# Shaping a minibinder against a Streptomyces DUF317 protein

A phenylalanine stood out in the binding site of this DUF317 domain-containing protein from Streptomyces. It sat on a short strand, between a helix near the N-terminus and loops from later in the chain. The binder was a 74-residue minibinder. All structures and changes in binding described here were predictions, not measurements.

Target sequence: MTERQLAAFADTHLWRVPFDTSPRHLVGPGDDRRVTHVLAAAGWTPVSDPLASEIVLSSPDHRHSLQFEPRSSTSAWWRLRAQSTDAEPGWYAEFGELVPAEVLAAVAEALVLPPPSEPQDTLTAARDAGWDIDARGVADSPDRACRIERLREADSTTAWYVRAHDPYRGPQGPRLWHAMFEARTPEHLVQAFVTALADPAPVQRGMHER

Starting binder: MAVWRPELPIRVGGARYRIRIELPEGLTIEDVEEIARILAERFVRRVRPGLSSEEAQRIIEEIIRRIVEEYRRR

Predicted starting complex, target first:
Amino acid sequence: MTERQLAAFADTHLWRVPFDTSPRHLVGPGDDRRVTHVLAAAGWTPVSDPLASEIVLSSPDHRHSLQFEPRSSTSAWWRLRAQSTDAEPGWYAEFGELVPAEVLAAVAEALVLPPPSEPQDTLTAARDAGWDIDARGVADSPDRACRIERLREADSTTAWYVRAHDPYRGPQGPRLWHAMFEARTPEHLVQAFVTALADPAPVQRGMHER
Amino acid sequence: MAVWRPELPIRVGGARYRIRIELPEGLTIEDVEEIARILAERFVRRVRPGLSSEEAQRIIEEIIRRIVEEYRRR
């Protein structure tokens, strides 16, 4: 084959064949539509200007909203909010650009489904995946590139902070992404995040995706 | 038409990849090596655009070598 034919062949096959990527904290964002599709299928509707640079979806009862702001001037591209009601306090969570869409989709699925009837340990999946969990509830991934911190507030509520950094640049490398769950965020949402994040199964990415 | 479909496990830093390649059978070793170079260069640029030229080249050459060795063994 000619060099031109070889290059054309490589372009066709390289772009068409996805590759598997792991661990989850290093796979990149993938397809944002995985997240918004979950909410749209559950009846969430856009409340943002369709020509705007951001998307805001609202739940049918307007209790919850998801804001997706690509290229935000802040480090948070995703913001999930619950309004206060007489029965329940409001809460807030945010996620960085490079949080994998599969992980955020798991949080969205947990949000639109009924809460589990029995409480579960939020860090179970991380423990089962071999993360190092200390007595304070700080979990480190086996490669030390991802950390989940449980922060107990004075009122006995718990906030959660998650960060990932690029291990190739050493342990002091720059942060790739963060996630933050404000105190009073329902624990099963944090559990869904951790379960999807710690899942050892690879995800697919393509040559033309972010 | 006969197609060769190797799978390559590759580590770049802490990330693990499994690349699936589809090549027609009957290519010369020289053709396979040139395709492997094109694929490896584009893959490394896609997954680690921030590597130095020396780091990137080392990984590219490893990927090429593995593809060619798999082809010879088929």
């Amino acid at each position: 084959m000619t060099e031109r034919q070889l290059a054309a062949f490589a372009d066709t096959h390289l772009w068409r064949v996805p590759f598997d990527t792991s661990p989850r904290h290093l796979v990149g964002p993938g397809d944002d539509r995985r997240v918004t599709h979950v909410l749209a299928a559950a009846g969430w509707t856009p409340v943002s200007d369709p020509l705007a640079s951001e998307i805001v979806l609202s739940s049918p009862d307007h209790r919850h909203s998801l804001q997706f702001e690509p290229r935000s001037s802040t480090s948070a591209w995703w913001r999930l909010r619950a309004q206060s009601t007489d029965a329940e306090p409001g809460w807030y969570a945010e996620f960085g650009e490079l949080v994998p869409a599969e992980v955020l989709a798991a949080v969205a699925e947990a949000l639109v489904l009924p809460p589990p009837s029995e409480p579960q340990d939020t860090l179970t999946a991380a423990r089962d995946a071999g993360w190092d969990i200390d007595a304070r509830g700080v979990a480190d991934s086996p490669d030390r590139a991802c950390r989940i911190e449980r922060l107990r507030e004075a009122d006995s509520t718990t906030a959660w902070y998650v960060r990932a950094h690029d291990p190739y640049r050493g342990p002091q490398g720059p942060r790739l992404w963060h996630a933050m769950f404000e105190a009073r965020t329902p624990e099963h949402l944090v559990q869904a995040f951790v379960t999807a994040l710690a899942d050892p199964a690879p995800v697919q990415r393509g040559m033309h995706e972010r | 038409m006969a197609v060769w479909r190797p799978e390559l496990p590759i580590r770049v830093g802490g990330a693990r990849y499994r690349i699936r390649i589809e090549l027609p059978e009957g290519l010369t070793i020289e053709d396979v090596e040139e395709i492997a170079r094109i694929l490896a260069e584009r893959f490394v640029r896609r997954v680690r655009p921030g590597l130095s030229s020396e780091e990137a080249q080392r990984i590219i050459e490893e990927i090429i070598r593995r593809i060619v060795e798999e082809y010879r063994r088929r």

Initially, the binder's second strand paired with target D20 and S22, and its first helix lay across target L6, A10, L14 and that phenylalanine, F19. Each trial made substitutions in the best design so far, called the reference.

## The strand edge and the neighbouring helix

R18P+R20V+D31Y scored far below the reference. Binder R18 had shared backbone hydrogen bonding with target D20, R20 had formed a salt bridge to that same aspartate, and D31 had touched target L6. The variant could not be placed reliably. Proline lacks the amide hydrogen used in strand pairing and valine has no charge, so either may have contributed.

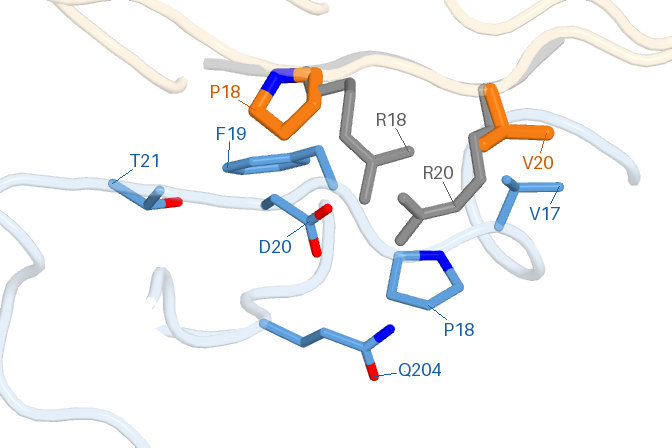
R20V and R18P overlaid on the reference pose near target P18, F19 and D20, with old side chains gray, new ones orange and target residues blue. These views use one predicted model apiece and draw its polar contacts as dashes; some don't hold up in repeat predictions, and the text doesn't count them.

The predicted effect of V12T+I19Q+I35M was strongly negative, leaving the binding geometry uncertain. Binder I35 had rested against target L6, while I19 only grazed target F19 and V12 had no lasting contact. Making those two strand residues polar may have disturbed the binder's own fold.

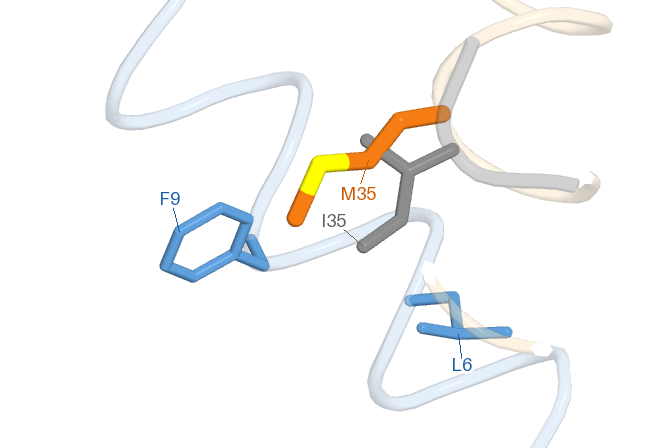
I35M overlaid on the reference pose, beside target L6 and F9.

R20H+R42W+L51Y also scored far lower, with no dependable docking. It removed the arginines that formed salt bridges to target D20 and D11, and enlarged a leucine lying against target Y168. Lost charge pairing and added bulk were both plausible causes.

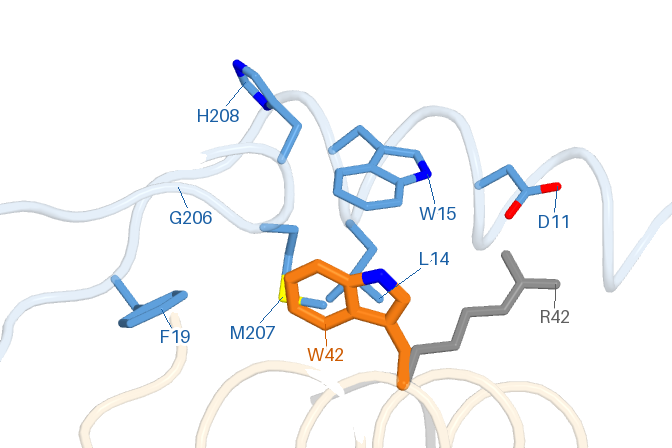
R42W overlaid on the reference pose, near target D11, L14, W15 and M207.

With R16E+R18N+R46N, the predicted effect was again heavily negative. Binder R16 and R18 had paired with the target strand, while R46 had reached the backbone of target G206, E209 and R210. Asparagine was probably too short to do likewise, but no reliable complex emerged to show it.

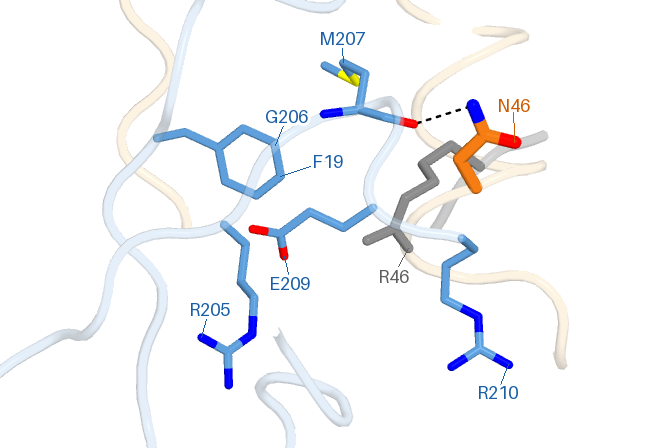
R46N near target F19, G206, M207, E209 and R210.

R16T+E22N scored far below the reference and left the binder's position unresolved. Binder R16 had hydrogen-bonded to target S22 through both backbone and side chain, whereas E22 only brushed target F9 and H13. Threonine may have lacked the necessary reach.

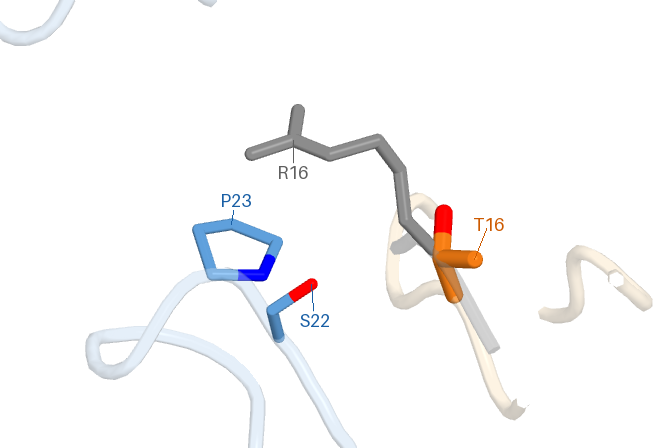
R16T beside target S22 and P23.

G13D+F43V+L51M had a large negative predicted effect, with no trustworthy arrangement of the chains. Binder F43 had covered target F19, and L51 and, marginally, G13 had met target Y168. Valine offers less surface than phenylalanine, and a loop can depend on glycine's flexibility, so either change could have hurt.

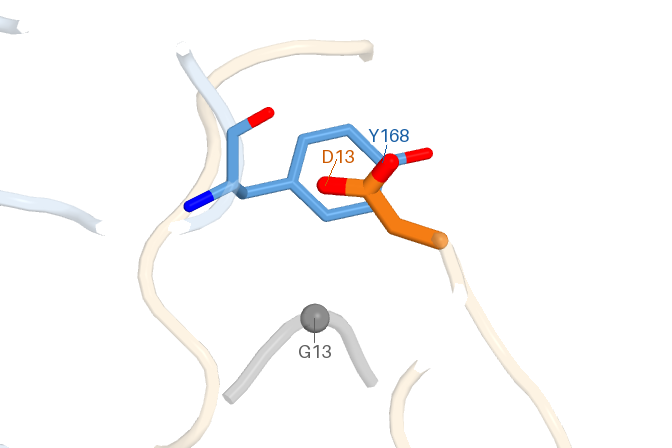
G13D overlaid on the reference pose, near target Y168.

L39R+E55Q likewise scored far lower and could not be docked with confidence. Binder L39 had nestled against target A10 and L14, and E55 against target Y168. Putting a charge on a nonpolar patch seemed the likelier problem, since glutamine keeps glutamate's shape.

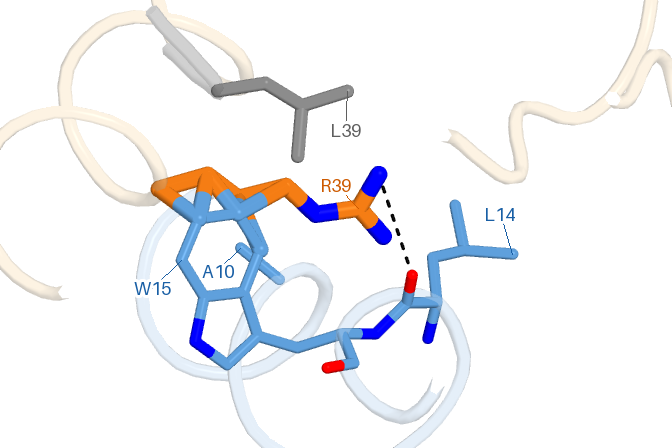
L39R near target A10, L14 and W15.

## The hydrophobic patch and its flanking loops

The predicted effect of R18F+E34L was negative. Binder F18 kept the backbone pairing with target D20 but lost arginine's packing against it. L34 stayed on target L6 and replaced a like-charge approach to target E3 with simple packing. That apparent relief did not rescue the pair, perhaps because an aromatic ring was a poor neighbour for aspartate.

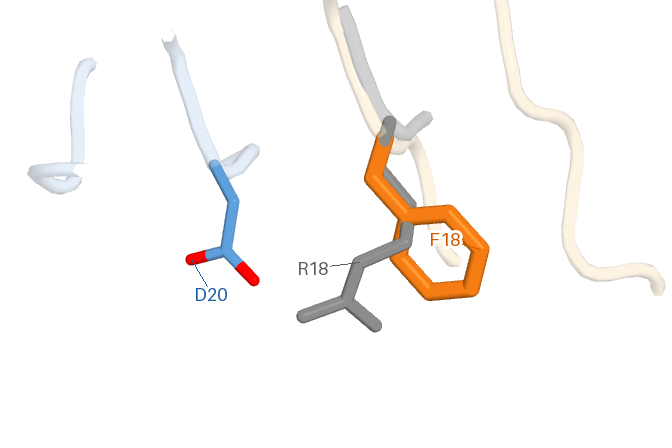
R18F beside target D20.

L39W scored above the reference and replaced it. Where leucine had touched target A10 and L14, tryptophan spanned L14 and M207. Binder F43 also reached M207, while binder L23 left target F9. This lone substitution suggested that a broad ring could link the target's helix to its C-terminal loop across a nonpolar surface.

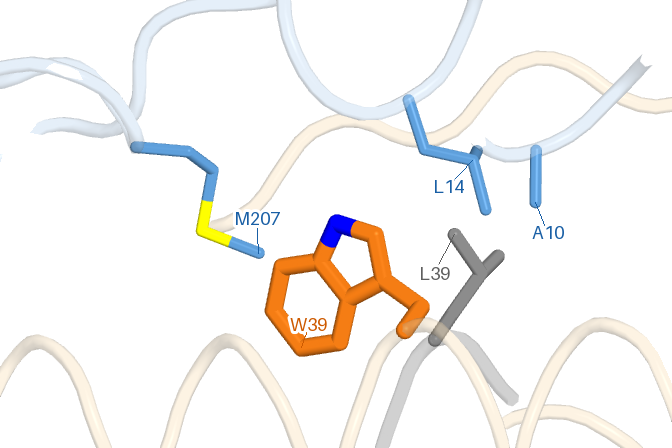
L39W with target A10, L14 and M207.

G14S+L27Y had a positive predicted effect, and both were carried forward. Binder G14 had merely skimmed the target's loops, whereas serine made a hydrogen bond to target D143. Y27 kept leucine's contact with target M1. Elsewhere, the binder's N-terminus gained contact with target F9, and binder A15 lost target L26. A hydroxyl suits a carboxylate partner, but its share of the gain was not isolated.

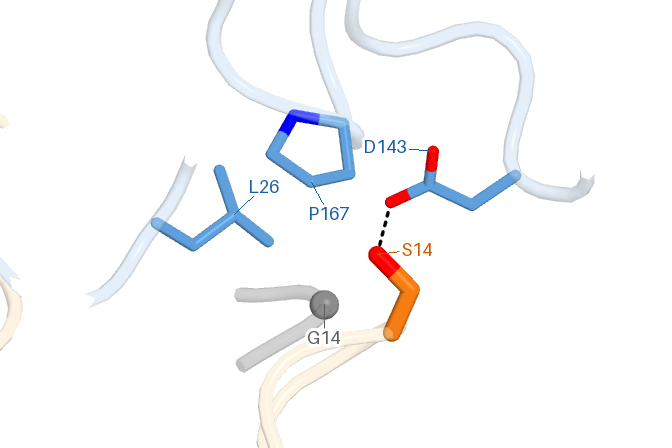
G14S near target L26, D143 and P167.

D31E+R42N+F43M scored higher still and became the reference. The binder shifted, and E31 lay against target L6, where aspartate had bonded to the backbone of target M1. N42 retained target W15 but gave up arginine's contacts with M207 and H208. M43, like phenylalanine, touched target F19 and M207. Binder W39 now also reached target W15 and F19, so smaller or more flexible neighbours may have let its ring settle better.

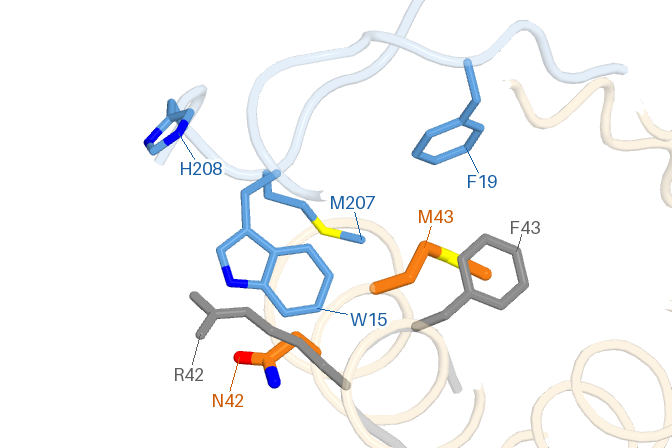
R42N and F43M with target W15, F19, M207 and H208.

## Strand pairing and the helix face

R18P+W39V fell far below the new reference, and no convincing complex was modelled. Proline again threatened the backbone pairing with target D20. Valine was probably too small to replace a tryptophan spanning target L14, W15, F19 and M207.

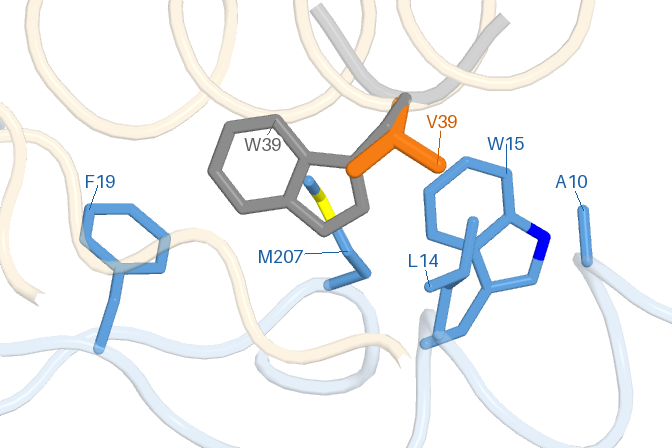
W39V overlaid on the reference pose, near target L14, W15, F19 and M207.

For Y17R+E22W+E31Y, the predicted effect was sharply negative and the placement unreliable. Binder Y17 had lain over target F19 and T21, E22 had hydrogen-bonded to target H13, and E31 had touched target L6. Replacing an aromatic ring with a charge, or crowding the target's helix, could have been responsible.

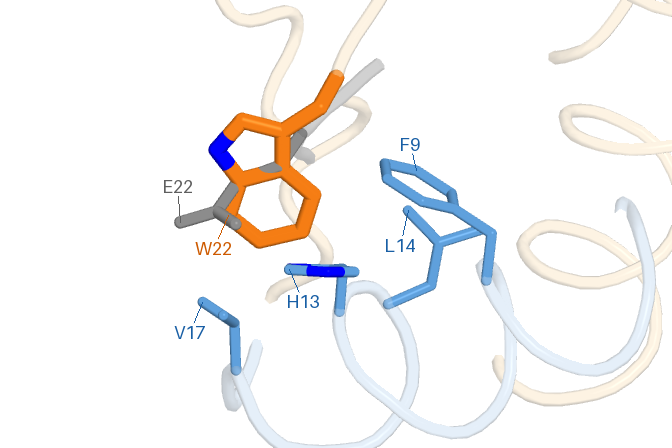
E22W overlaid on the reference pose, near target F9, H13, L14 and V17.

R16H scored about level with the reference and was not kept. Histidine preserved arginine's backbone hydrogen bonds to target T21 and S22. By this stage the position worked through its main chain, which probably explained the tolerance.

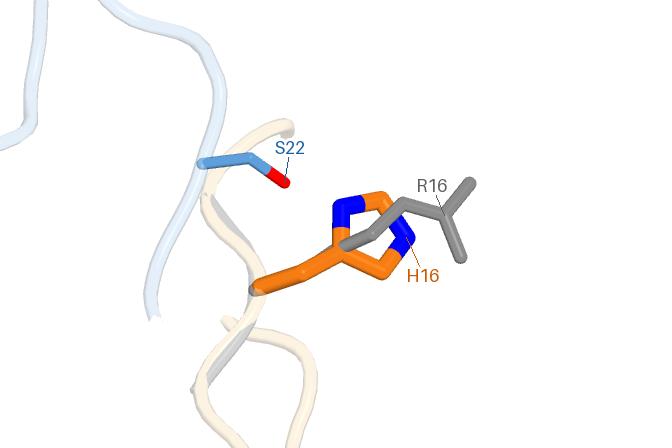
R16H beside target S22.

R20A+Y27M+E54L had a strongly negative predicted effect. Binder A20 lost the salt bridge to target D20 and the hydrogen bond to target P18. M27 only grazed target L6, where tyrosine had covered M1 and L6. L54 lost both the packing with target Y168 and the salt bridge to target R169. A new salt bridge from binder R48 to target D166 apparently could not offset these scattered losses.

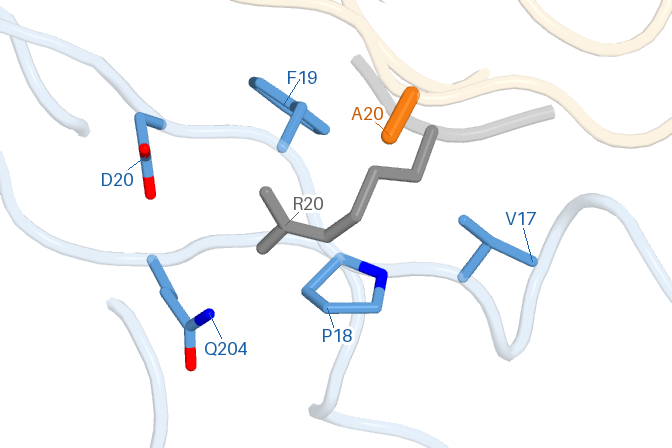
R20A near target V17, P18 and D20.

I35L+M43Y scored far lower, without a credible bound position. Binder I35 had fitted against target L6 and L14, and M43 against target F19 and M207. Altered branching or a rigid ring with a hydroxyl may have spoiled the fit.

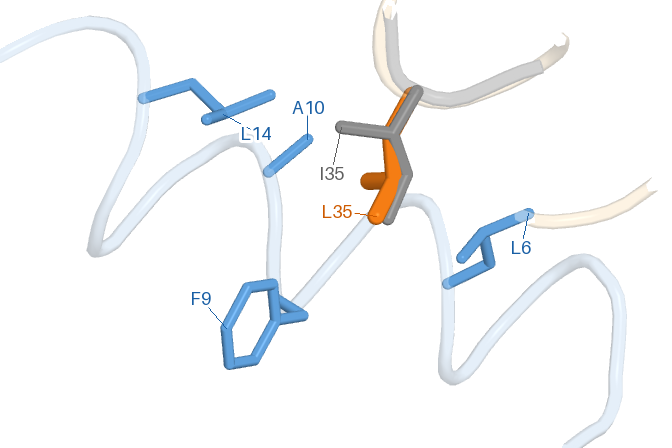
I35L near target L6, F9, A10 and L14.

The predicted effect of I19F+W39F+R46Q was large and negative. Binder F19 now pressed against target F19, but binder Y17 lost that contact. F39 kept target L14 and W15 while falling short of F19 and M207, and Q46 lost arginine's hydrogen bond to the backbone of target M207. The shorter side chains probably loosened the hold on that loop.

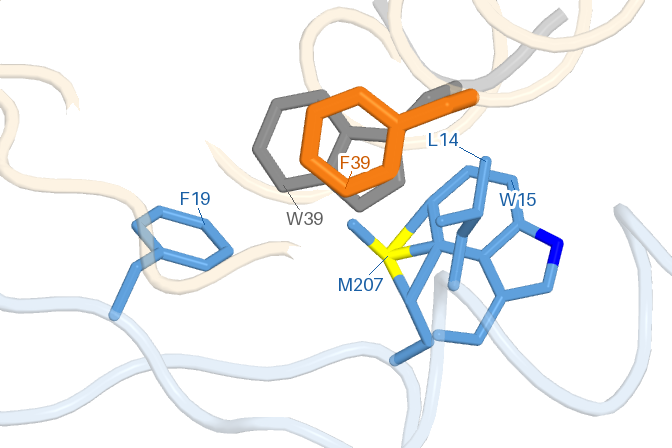
W39F with target L14, W15, F19 and M207.

## What the target wants

The best design carried G14S+L27Y+D31E+L39W+R42N+F43M. It scored far above the start, and its interface was predicted with confidence.

Final binder: MAVWRPELPIRVGSARYRIRIELPEGYTIEEVEEIARIWAENMVRRVRPGLSSEEAQRIIEEIIRRIVEEYRRR

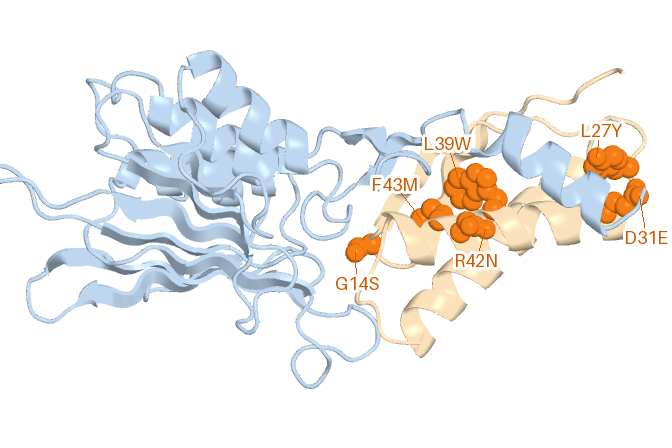
The final complex, with the target pale blue, the binder pale orange and side chains that differ from the start shown as orange spheres.

The predictions favored a large aromatic at binder position 39, where tryptophan bridged target L14, W15, F19 and M207. This was the only gain traced to a single substitution. Around it, they favored nonpolar packing from binder Y17, I35 and M43, a compact N42, and Y27 and E31 against the start of the target's helix.

They also favored intact backbone pairing through binder positions 16 and 18, with arginine or histidine at 16. At the rim, the preferred design placed binder S14 at target D143, R20 at target D20, R46 at the backbone of target M207, and E54 at target R169.

The predictions argued against proline in the paired strand, a smaller or charged residue at 39, and removing the arginines at 20 and 46. Those substitutions were tested only alongside others, so their individual costs remained uncertain.